# Reading a helix-turn-helix surface: a minibinder, edit by edit

## The problem this site poses

The target is a helix-turn-helix domain-containing protein from *Streptococcus*, a fold best known for binding DNA. The binder is a 91-residue minibinder.

Target sequence: MQDNYTTKGKHLTIDSRRLIERWKKGKSNREIASLLGKDPQTIYTEIKRGTVRKCLGKGRFKEVYSADYAQQSYENNRKRSVKKSRL

Starting binder sequence: GPLSPREREIERFRARLNALVDRFDDLIDEYDAASERGDRAALARILRRAERLRDELRDLARRARPYSPYLYRRAVRYERFVIFLIRAIRD

This is the structural model for those sequences.
Amino acid sequence: MQDNYTTKGKHLTIDSRRLIERWKKGKSNREIASLLGKDPQTIYTEIKRGTVRKCLGKGRFKEVYSADYAQQSYENNRKRSVKKSRL
Amino acid sequence: GPLSPREREIERFRARLNALVDRFDDLIDEYDAASERGDRAALARILRRAERLRDELRDLARRARPYSPYLYRRAVRYERFVIFLIRAIRD
């Protein structure tokens, strides 16, 4: 019970990341943070982590937040931290 | 082979949870529209629907817990998202 409330800071779940993915098109970082019970800086940092460049063709690119990419990036960073500490 | 009775219950809980999540998405869209136009009567109706959705998620979490810790935790997470929506409406 207590641990769920302590995740308001930095830890995000895949459910939260899917909501960010839906909402990023039309909501500010502050609005998203309020609806998720997080600080706006946490949302800003998450969006930077999970934003990828998608090629639209003809040399054009669009930055898109991807919940799956953000989750994978988070999990990959955790694996590297654990592996480094074991060396 | 076919789903066991326990697996069928888990699928019922999952389907119910997905439906409640869709209702949450709808409430967010309606809240945005009502808030943007300053429609206080619509916000009051959205608030009551959010309170009902919170209670349904709480009940689902309780019923799903013996079957799936995953569905339990997910239902609790969405209950909290709805609580934050309720706070945003009241603010």

The target site mixes two kinds of chemistry. I14, L19, W23, L35 and L36 offer greasy surface, which favors nonpolar partners that shed water on contact. Around them sit charges: D15 is negative, while R22 and K27 are positive. T13, S16, S34 and G37 complete the site. A binder must cover the greasy part and also answer the charges, because a charge buried without a partner is costly.

Both the structures and the changes in binding described here are a computational model's predictions; nothing was measured. The model could not place the starting design with confidence, so its contacts are unknown. Each candidate below was built on the parent, meaning the best design so far.

## D25I

The first candidate replaced the acidic D25 on binder helix 1 with isoleucine. The predicted effect was positive, and the edit was carried forward. I25 made only light contact with target residues L19 and R22. A plausible reason for the gain is that a nonpolar side chain suits the greasy L19 better than a charged one does, though contacts this light explain only part of it.

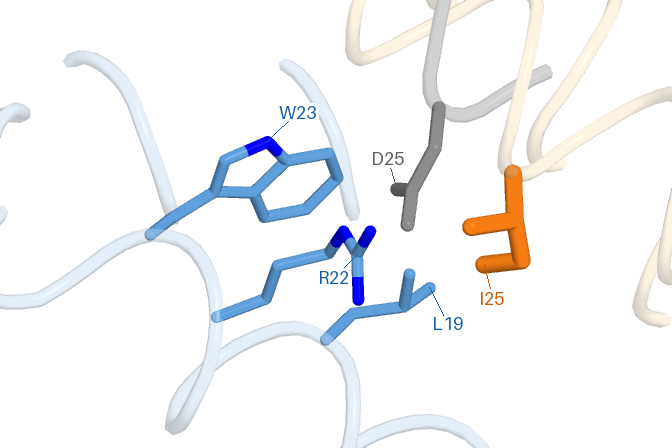
D25I near target residues L19, R22 and W23, with the old side chain in gray, the new one in orange and the target's residues in blue. The close-ups each come from a single predicted structure, whose polar contacts are dashed; the discussion ignores those that don't recur across predictions.

## R74N

Next, R74 on binder helix 3 became asparagine. The predicted effect was strongly negative, and the parent stayed as it was. In the parent, R74 formed a salt bridge with the target's D15; with N74, the model no longer gave a confident placement. Asparagine is polar but uncharged, so the likely problem is that it cannot replace that charge pairing.

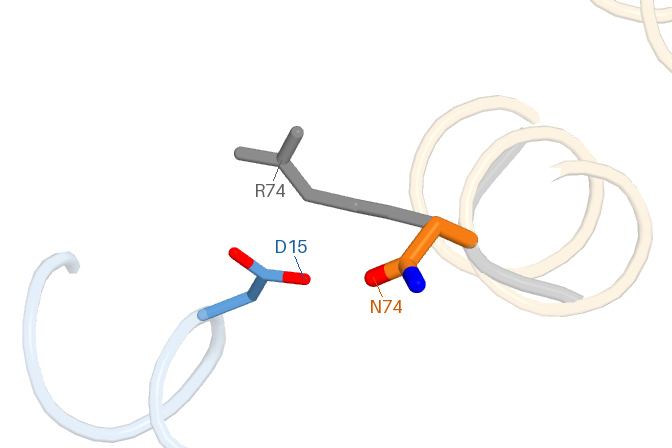
R74N near target residue D15, with the variant laid onto the earlier design's pose.

## D32Q/R74K

This candidate changed D32 on helix 1 to glutamine and R74 on helix 3 to lysine. By the model it was less likely to bind, and the parent was kept. D32 had formed a salt bridge with the target's K27, and R74 one with D15. Q32 and K74 still lay against those same residues, but neither salt bridge remained, while I25 gained contact with R22. Weaker charge pairing probably explains the drop, though the two edits cannot be separated.

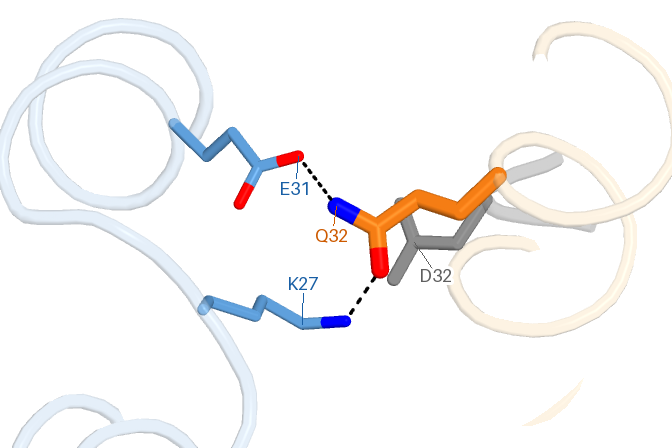
D32Q near target residues K27 and E31, with the old binder laid onto the new pose.

## I25G/F84M

Here I25 on helix 1 became glycine, and F84 on helix 3 became methionine. The predicted effect was negative, so neither edit was kept. The backbone of G25 formed a hydrogen bond to the target's R22, replacing the light side-chain contacts with L19 and R22. F84 had covered L35, L36 and G37, whereas M84 reached only L35. Lost nonpolar contact is a likely cause, but the whole pose shifted, so the blame cannot be assigned to either edit.

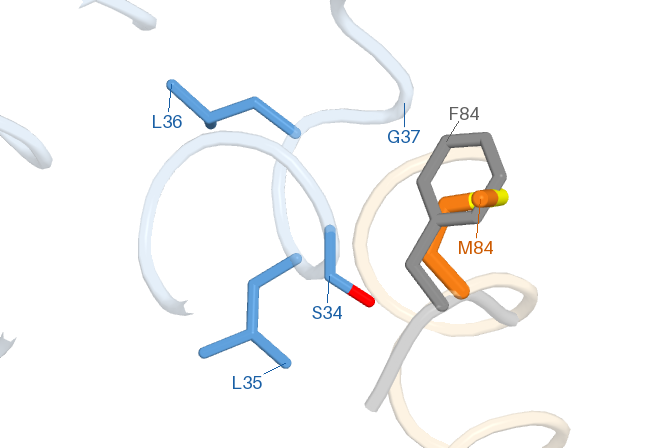
F84M near target residues S34, L35, L36 and G37.

## D29N/Y31F

Two helix 1 residues changed together: D29 to asparagine and Y31 to phenylalanine. This pair was far less likely to bind, by the model, and was dropped. D29 had formed a salt bridge with the target's R22, while Y31 had only brushed K27. No confident placement survived the edits. Losing the negative charge opposite R22 may be the larger part of the harm, but Y31F was never tried alone.

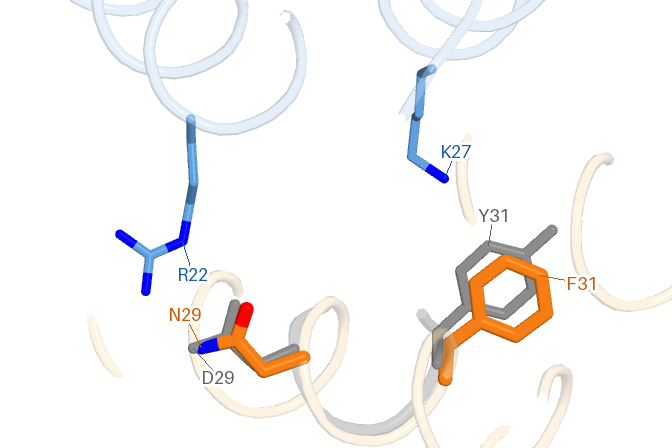
D29N and Y31F near target residues R22 and K27, with the variant laid onto the earlier design's pose.

## I28Y/L85I

This candidate put tyrosine at I28 on helix 1 and isoleucine at L85 on helix 3. The predicted effect was strongly negative, and the parent did not change. I28 had been packed against the target's W23, and L85 had touched L35 lightly. The model could not settle on a placement for the new pair. Tyrosine is much bulkier than isoleucine and may not have fitted beside W23, although L85I could also have contributed.

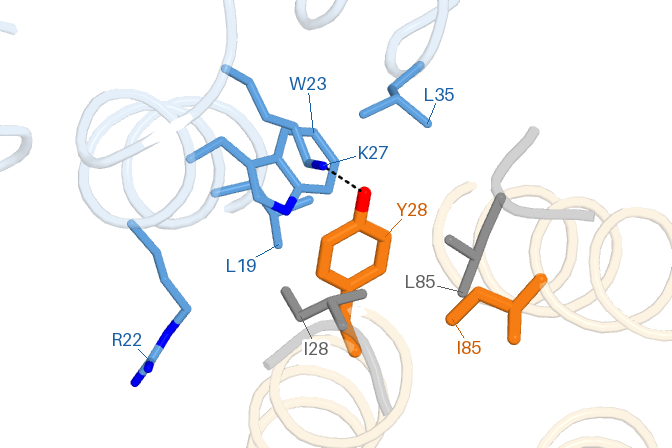
I28Y and L85I near target residues L19, R22, W23, K27 and L35.

## L85K

L85 on helix 3 was then changed alone, to lysine. The model rated this candidate far less likely to bind, and the leucine stayed. L85 made only slight contact with the target's L35, yet the confident pose vanished with K85. A positive charge beside a greasy leucine is a poor match, which is a reasonable explanation, though so small a contact does not account for the size of the loss.

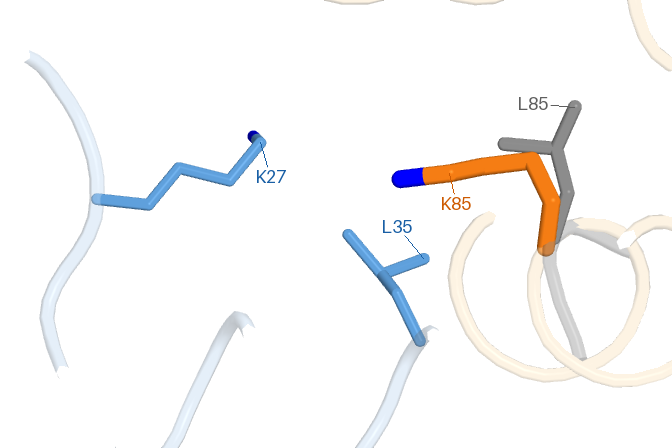
L85K near target residues K27 and L35, with the variant laid onto the earlier design's pose.

## F84V

At F84 on helix 3, valine was tried as a single edit. A large negative effect was predicted, and F84 was retained. The phenylalanine had rested on the target's L35, L36 and G37; with V84, the model lost its confident placement. Valine is nonpolar too, so size is the likelier issue: it is probably too small to cover the same surface.

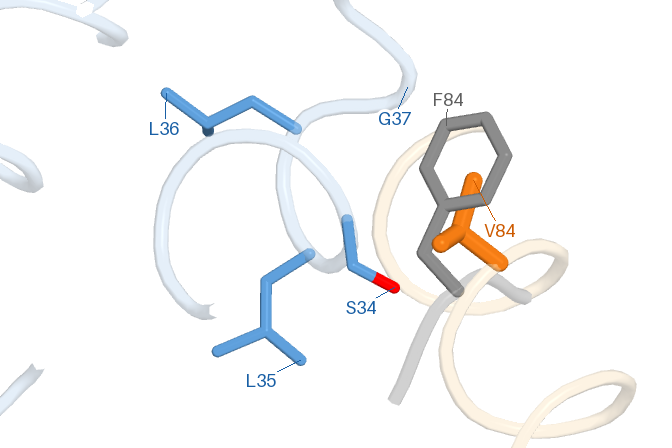
F84V near target residues S34, L35, L36 and G37.

## R77Y/Y78P

Neighboring residues on helix 3 changed here, R77 to tyrosine and Y78 to proline. The candidate was far less likely to bind, by the model, and was set aside. R77 had contacted the target's T13 and formed a salt bridge with D15, and Y78 had made a hydrogen bond to D15. With both replaced, there was no reliable pose to read. Proline usually disrupts a helix, which may have mattered as much as the lost contacts.

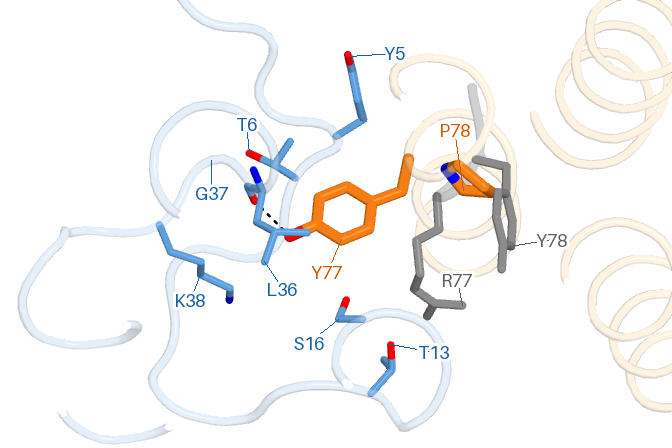
R77Y and Y78P near target residues T13, S16, L36, G37 and others nearby.

## F81M/F84E

Two phenylalanines on helix 3 were replaced, F81 by methionine and F84 by glutamate. The predicted effect was strongly negative, and the parent held. F81 had packed on the target's S16, L19 and L36, and F84 on L35, L36 and G37. The model found no confident pose for the variant. Placing a negative charge against leucines is a likely fault, but F81M shares the result.

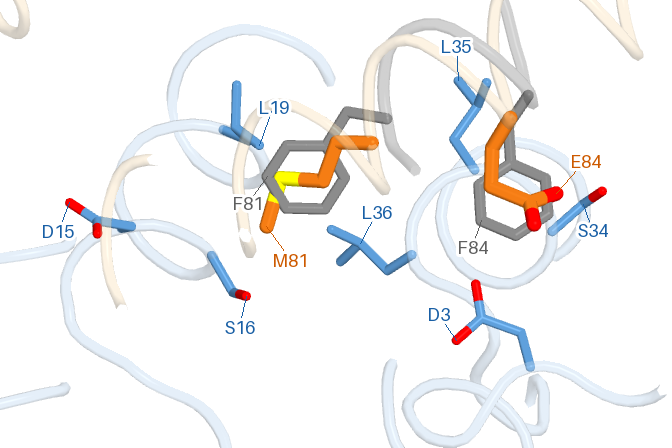
F81M and F84E near target residues D15, S16, L19, L35, L36 and others nearby.

## I28V/A88L

This candidate trimmed I28 on helix 1 to valine and enlarged A88 on helix 3 to leucine. The predicted effect was positive, and both edits joined the parent. V28 kept the contact with the target's W23 and added L35, while L88 settled on S34 and L35, where A88 had made only slight contact. F24 now packed on W23, and I25 on L19 and R22. Some contacts were lost, R77 with D15 and F81 with S16, but R77 kept its salt bridge. Broader nonpolar cover around L35 is the probable benefit, with credit shared between the edits.

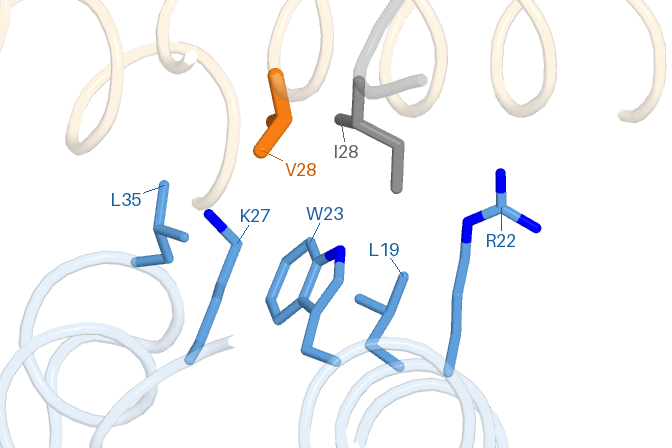
I28V near target residues L19, R22, W23, K27 and L35.

## F81W

On the new parent, F81 on helix 3 became tryptophan. By the model the candidate was far less likely to bind, so F81 remained. The phenylalanine had packed on the target's L19 and L36, and W81 left no confident pose. Tryptophan is aromatic and nonpolar as well, so its extra bulk may have been hard to accommodate in this setting.

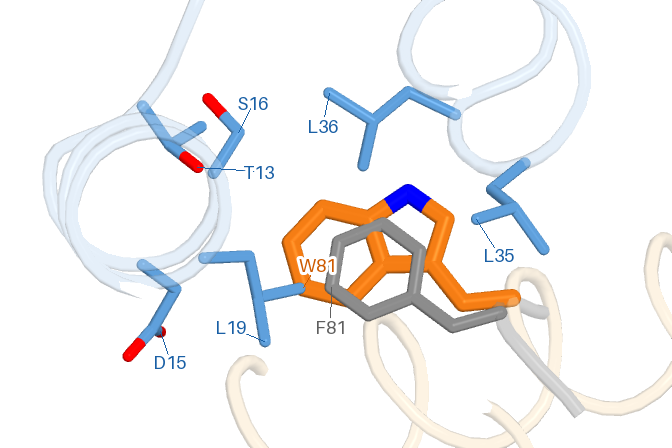
F81W near target residues T13, D15, S16, L19, L35 and L36.

## D29E/R74F

D29 on helix 1 became glutamate, and R74 on helix 3 became phenylalanine. The predicted effect was strongly negative, and neither was adopted. In this parent D29 held no steady contact with the target, whereas R74 still formed its salt bridge with D15. The variant had no dependable placement. Phenylalanine cannot pair with an acidic residue, which makes R74F the likelier culprit, but the edits were not separated.

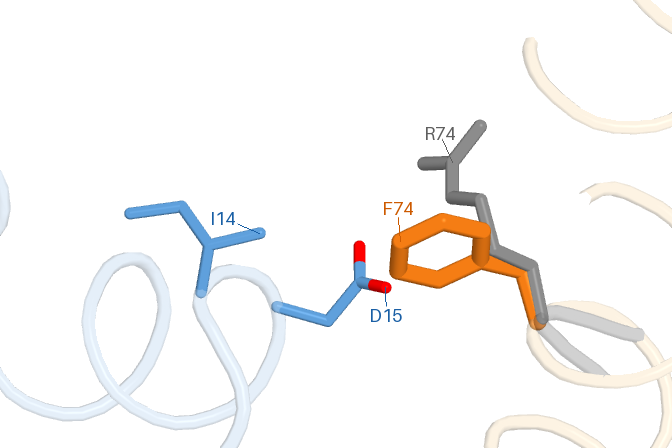
R74F near target residues I14 and D15, with the variant laid onto the earlier design's pose.

## R74S

Serine was tried at R74 on helix 3, this time alone. The model judged it less likely to bind, and the arginine stayed. S74 exchanged the salt bridge with the target's D15 for a hydrogen bond, and Y78 lost its own hydrogen bond to that residue. Swapping a charge pair for a neutral contact probably weakened the hold on D15. The contacts do not show why serine was predicted to do less harm than asparagine.

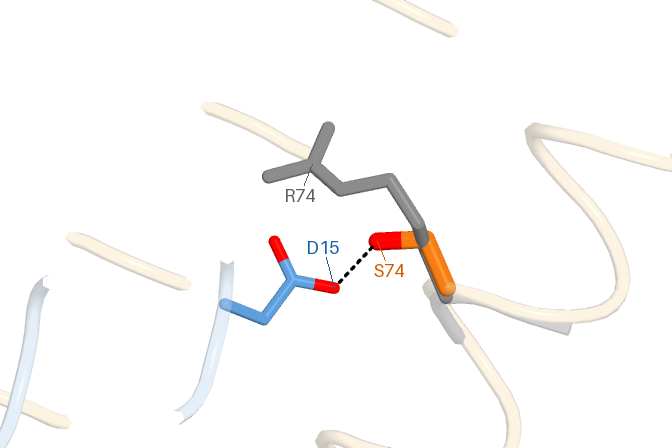
R74S near target residue D15.

## I25E/V28T

Two nonpolar residues on helix 1 became polar: I25 turned into glutamate and V28 into threonine. A large negative effect was predicted, and the parent was unchanged. I25 had packed on the target's L19 and R22, and V28 on W23 and L35. No confident pose remained. Polar groups facing greasy residues probably cost more than any attraction between E25 and R22 could repay.

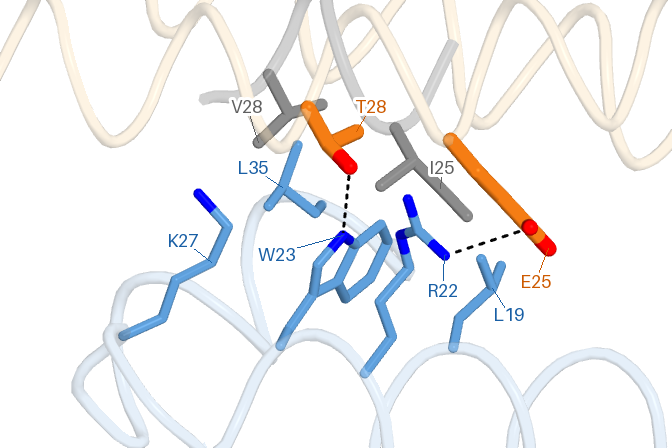
I25E and V28T near target residues L19, R22, W23, K27 and L35.

## F81L

F81 on helix 3 was changed to leucine. This candidate was far less likely to bind, by the model, and was not carried forward. F81 had been covering the target's L19 and L36, and with L81 the confident placement disappeared. Leucine is nonpolar but lacks an aromatic ring, so it may offer too little flat surface here.

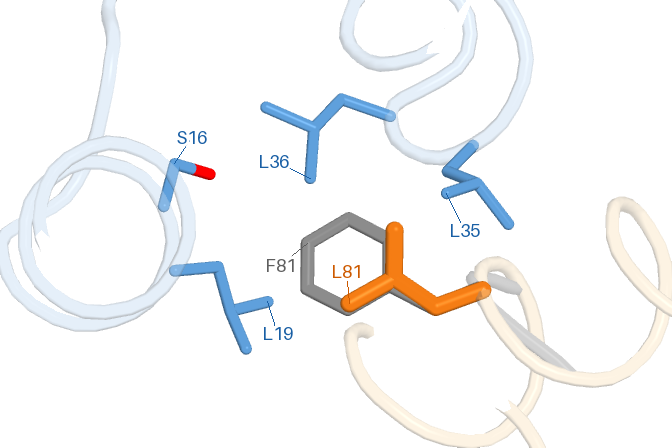
F81L near target residues S16, L19, L35 and L36, with the variant laid onto the earlier design's pose.

## R77N/F81W

The next candidate paired asparagine at R77 with tryptophan at F81, both on helix 3. The predicted effect was positive, and both edits were carried forward. R77 gave up its salt bridge with the target's D15, leaving N77 with a faint touch on T13. W81 packed on D15, S16, L19 and L36, a wider reach than F81 had. I25 lost contact with L19, and L85 with L35. Since F81W alone had been predicted to do great harm, the smaller N77 may make room for the tryptophan; R77N was never tested by itself.

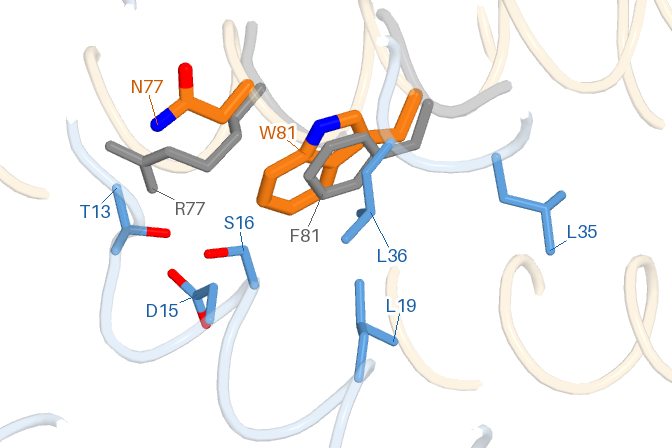
R77N and F81W near target residues T13, D15, S16, L19, L35 and L36.

## The best design

The last candidate was the overall best. It carries D25I, I28V, R77N, F81W and A88L, and the model rates it far more likely to bind than the starting design, with a confident interface.

Final binder sequence: GPLSPREREIERFRARLNALVDRFIDLVDEYDAASERGDRAALARILRRAERLRDELRDLARRARPYSPYLYRRAVNYERWVIFLIRLIRD

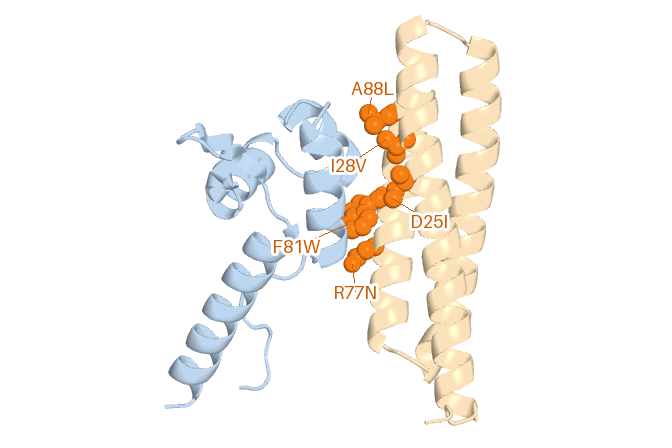
The whole final complex, with the target in pale blue, the binder in pale orange and the side chains that differ from the start as orange spheres.

## What this target wants from a binder

The predictions favor a greasy core flanked by matched charges. On helix 1, F24 and V28 cover W23, with F24 also reaching L19 and V28 reaching L35. Position 28 accepted isoleucine or valine, while tyrosine and threonine fared badly, each alongside a second edit. Position 25 favors isoleucine over the original aspartate; glycine and glutamate did worse there, also in pairs.

On helix 3, position 84 calls for phenylalanine against L35, L36 and G37. Valine alone was predicted to be very harmful, and methionine and glutamate failed in combinations. Position 81 needs a large aromatic side chain over L19 and L36, but tryptophan was favored only together with N77. L88 adds cover at S34 and L35, though it was tested only with I28V. Lysine is best avoided at position 85, even though leucine touches little there.

For the charges, R74 should face D15: asparagine and serine each did worse alone, and lysine and phenylalanine did worse in pairs. Y78 also holds D15, and D32 pairs with K27, but both were tested only in combinations, so the case for them is more tentative. Above all, the predictions warn against polar or undersized side chains over the greasy patch, and against giving up the charge that answers D15 at position 74.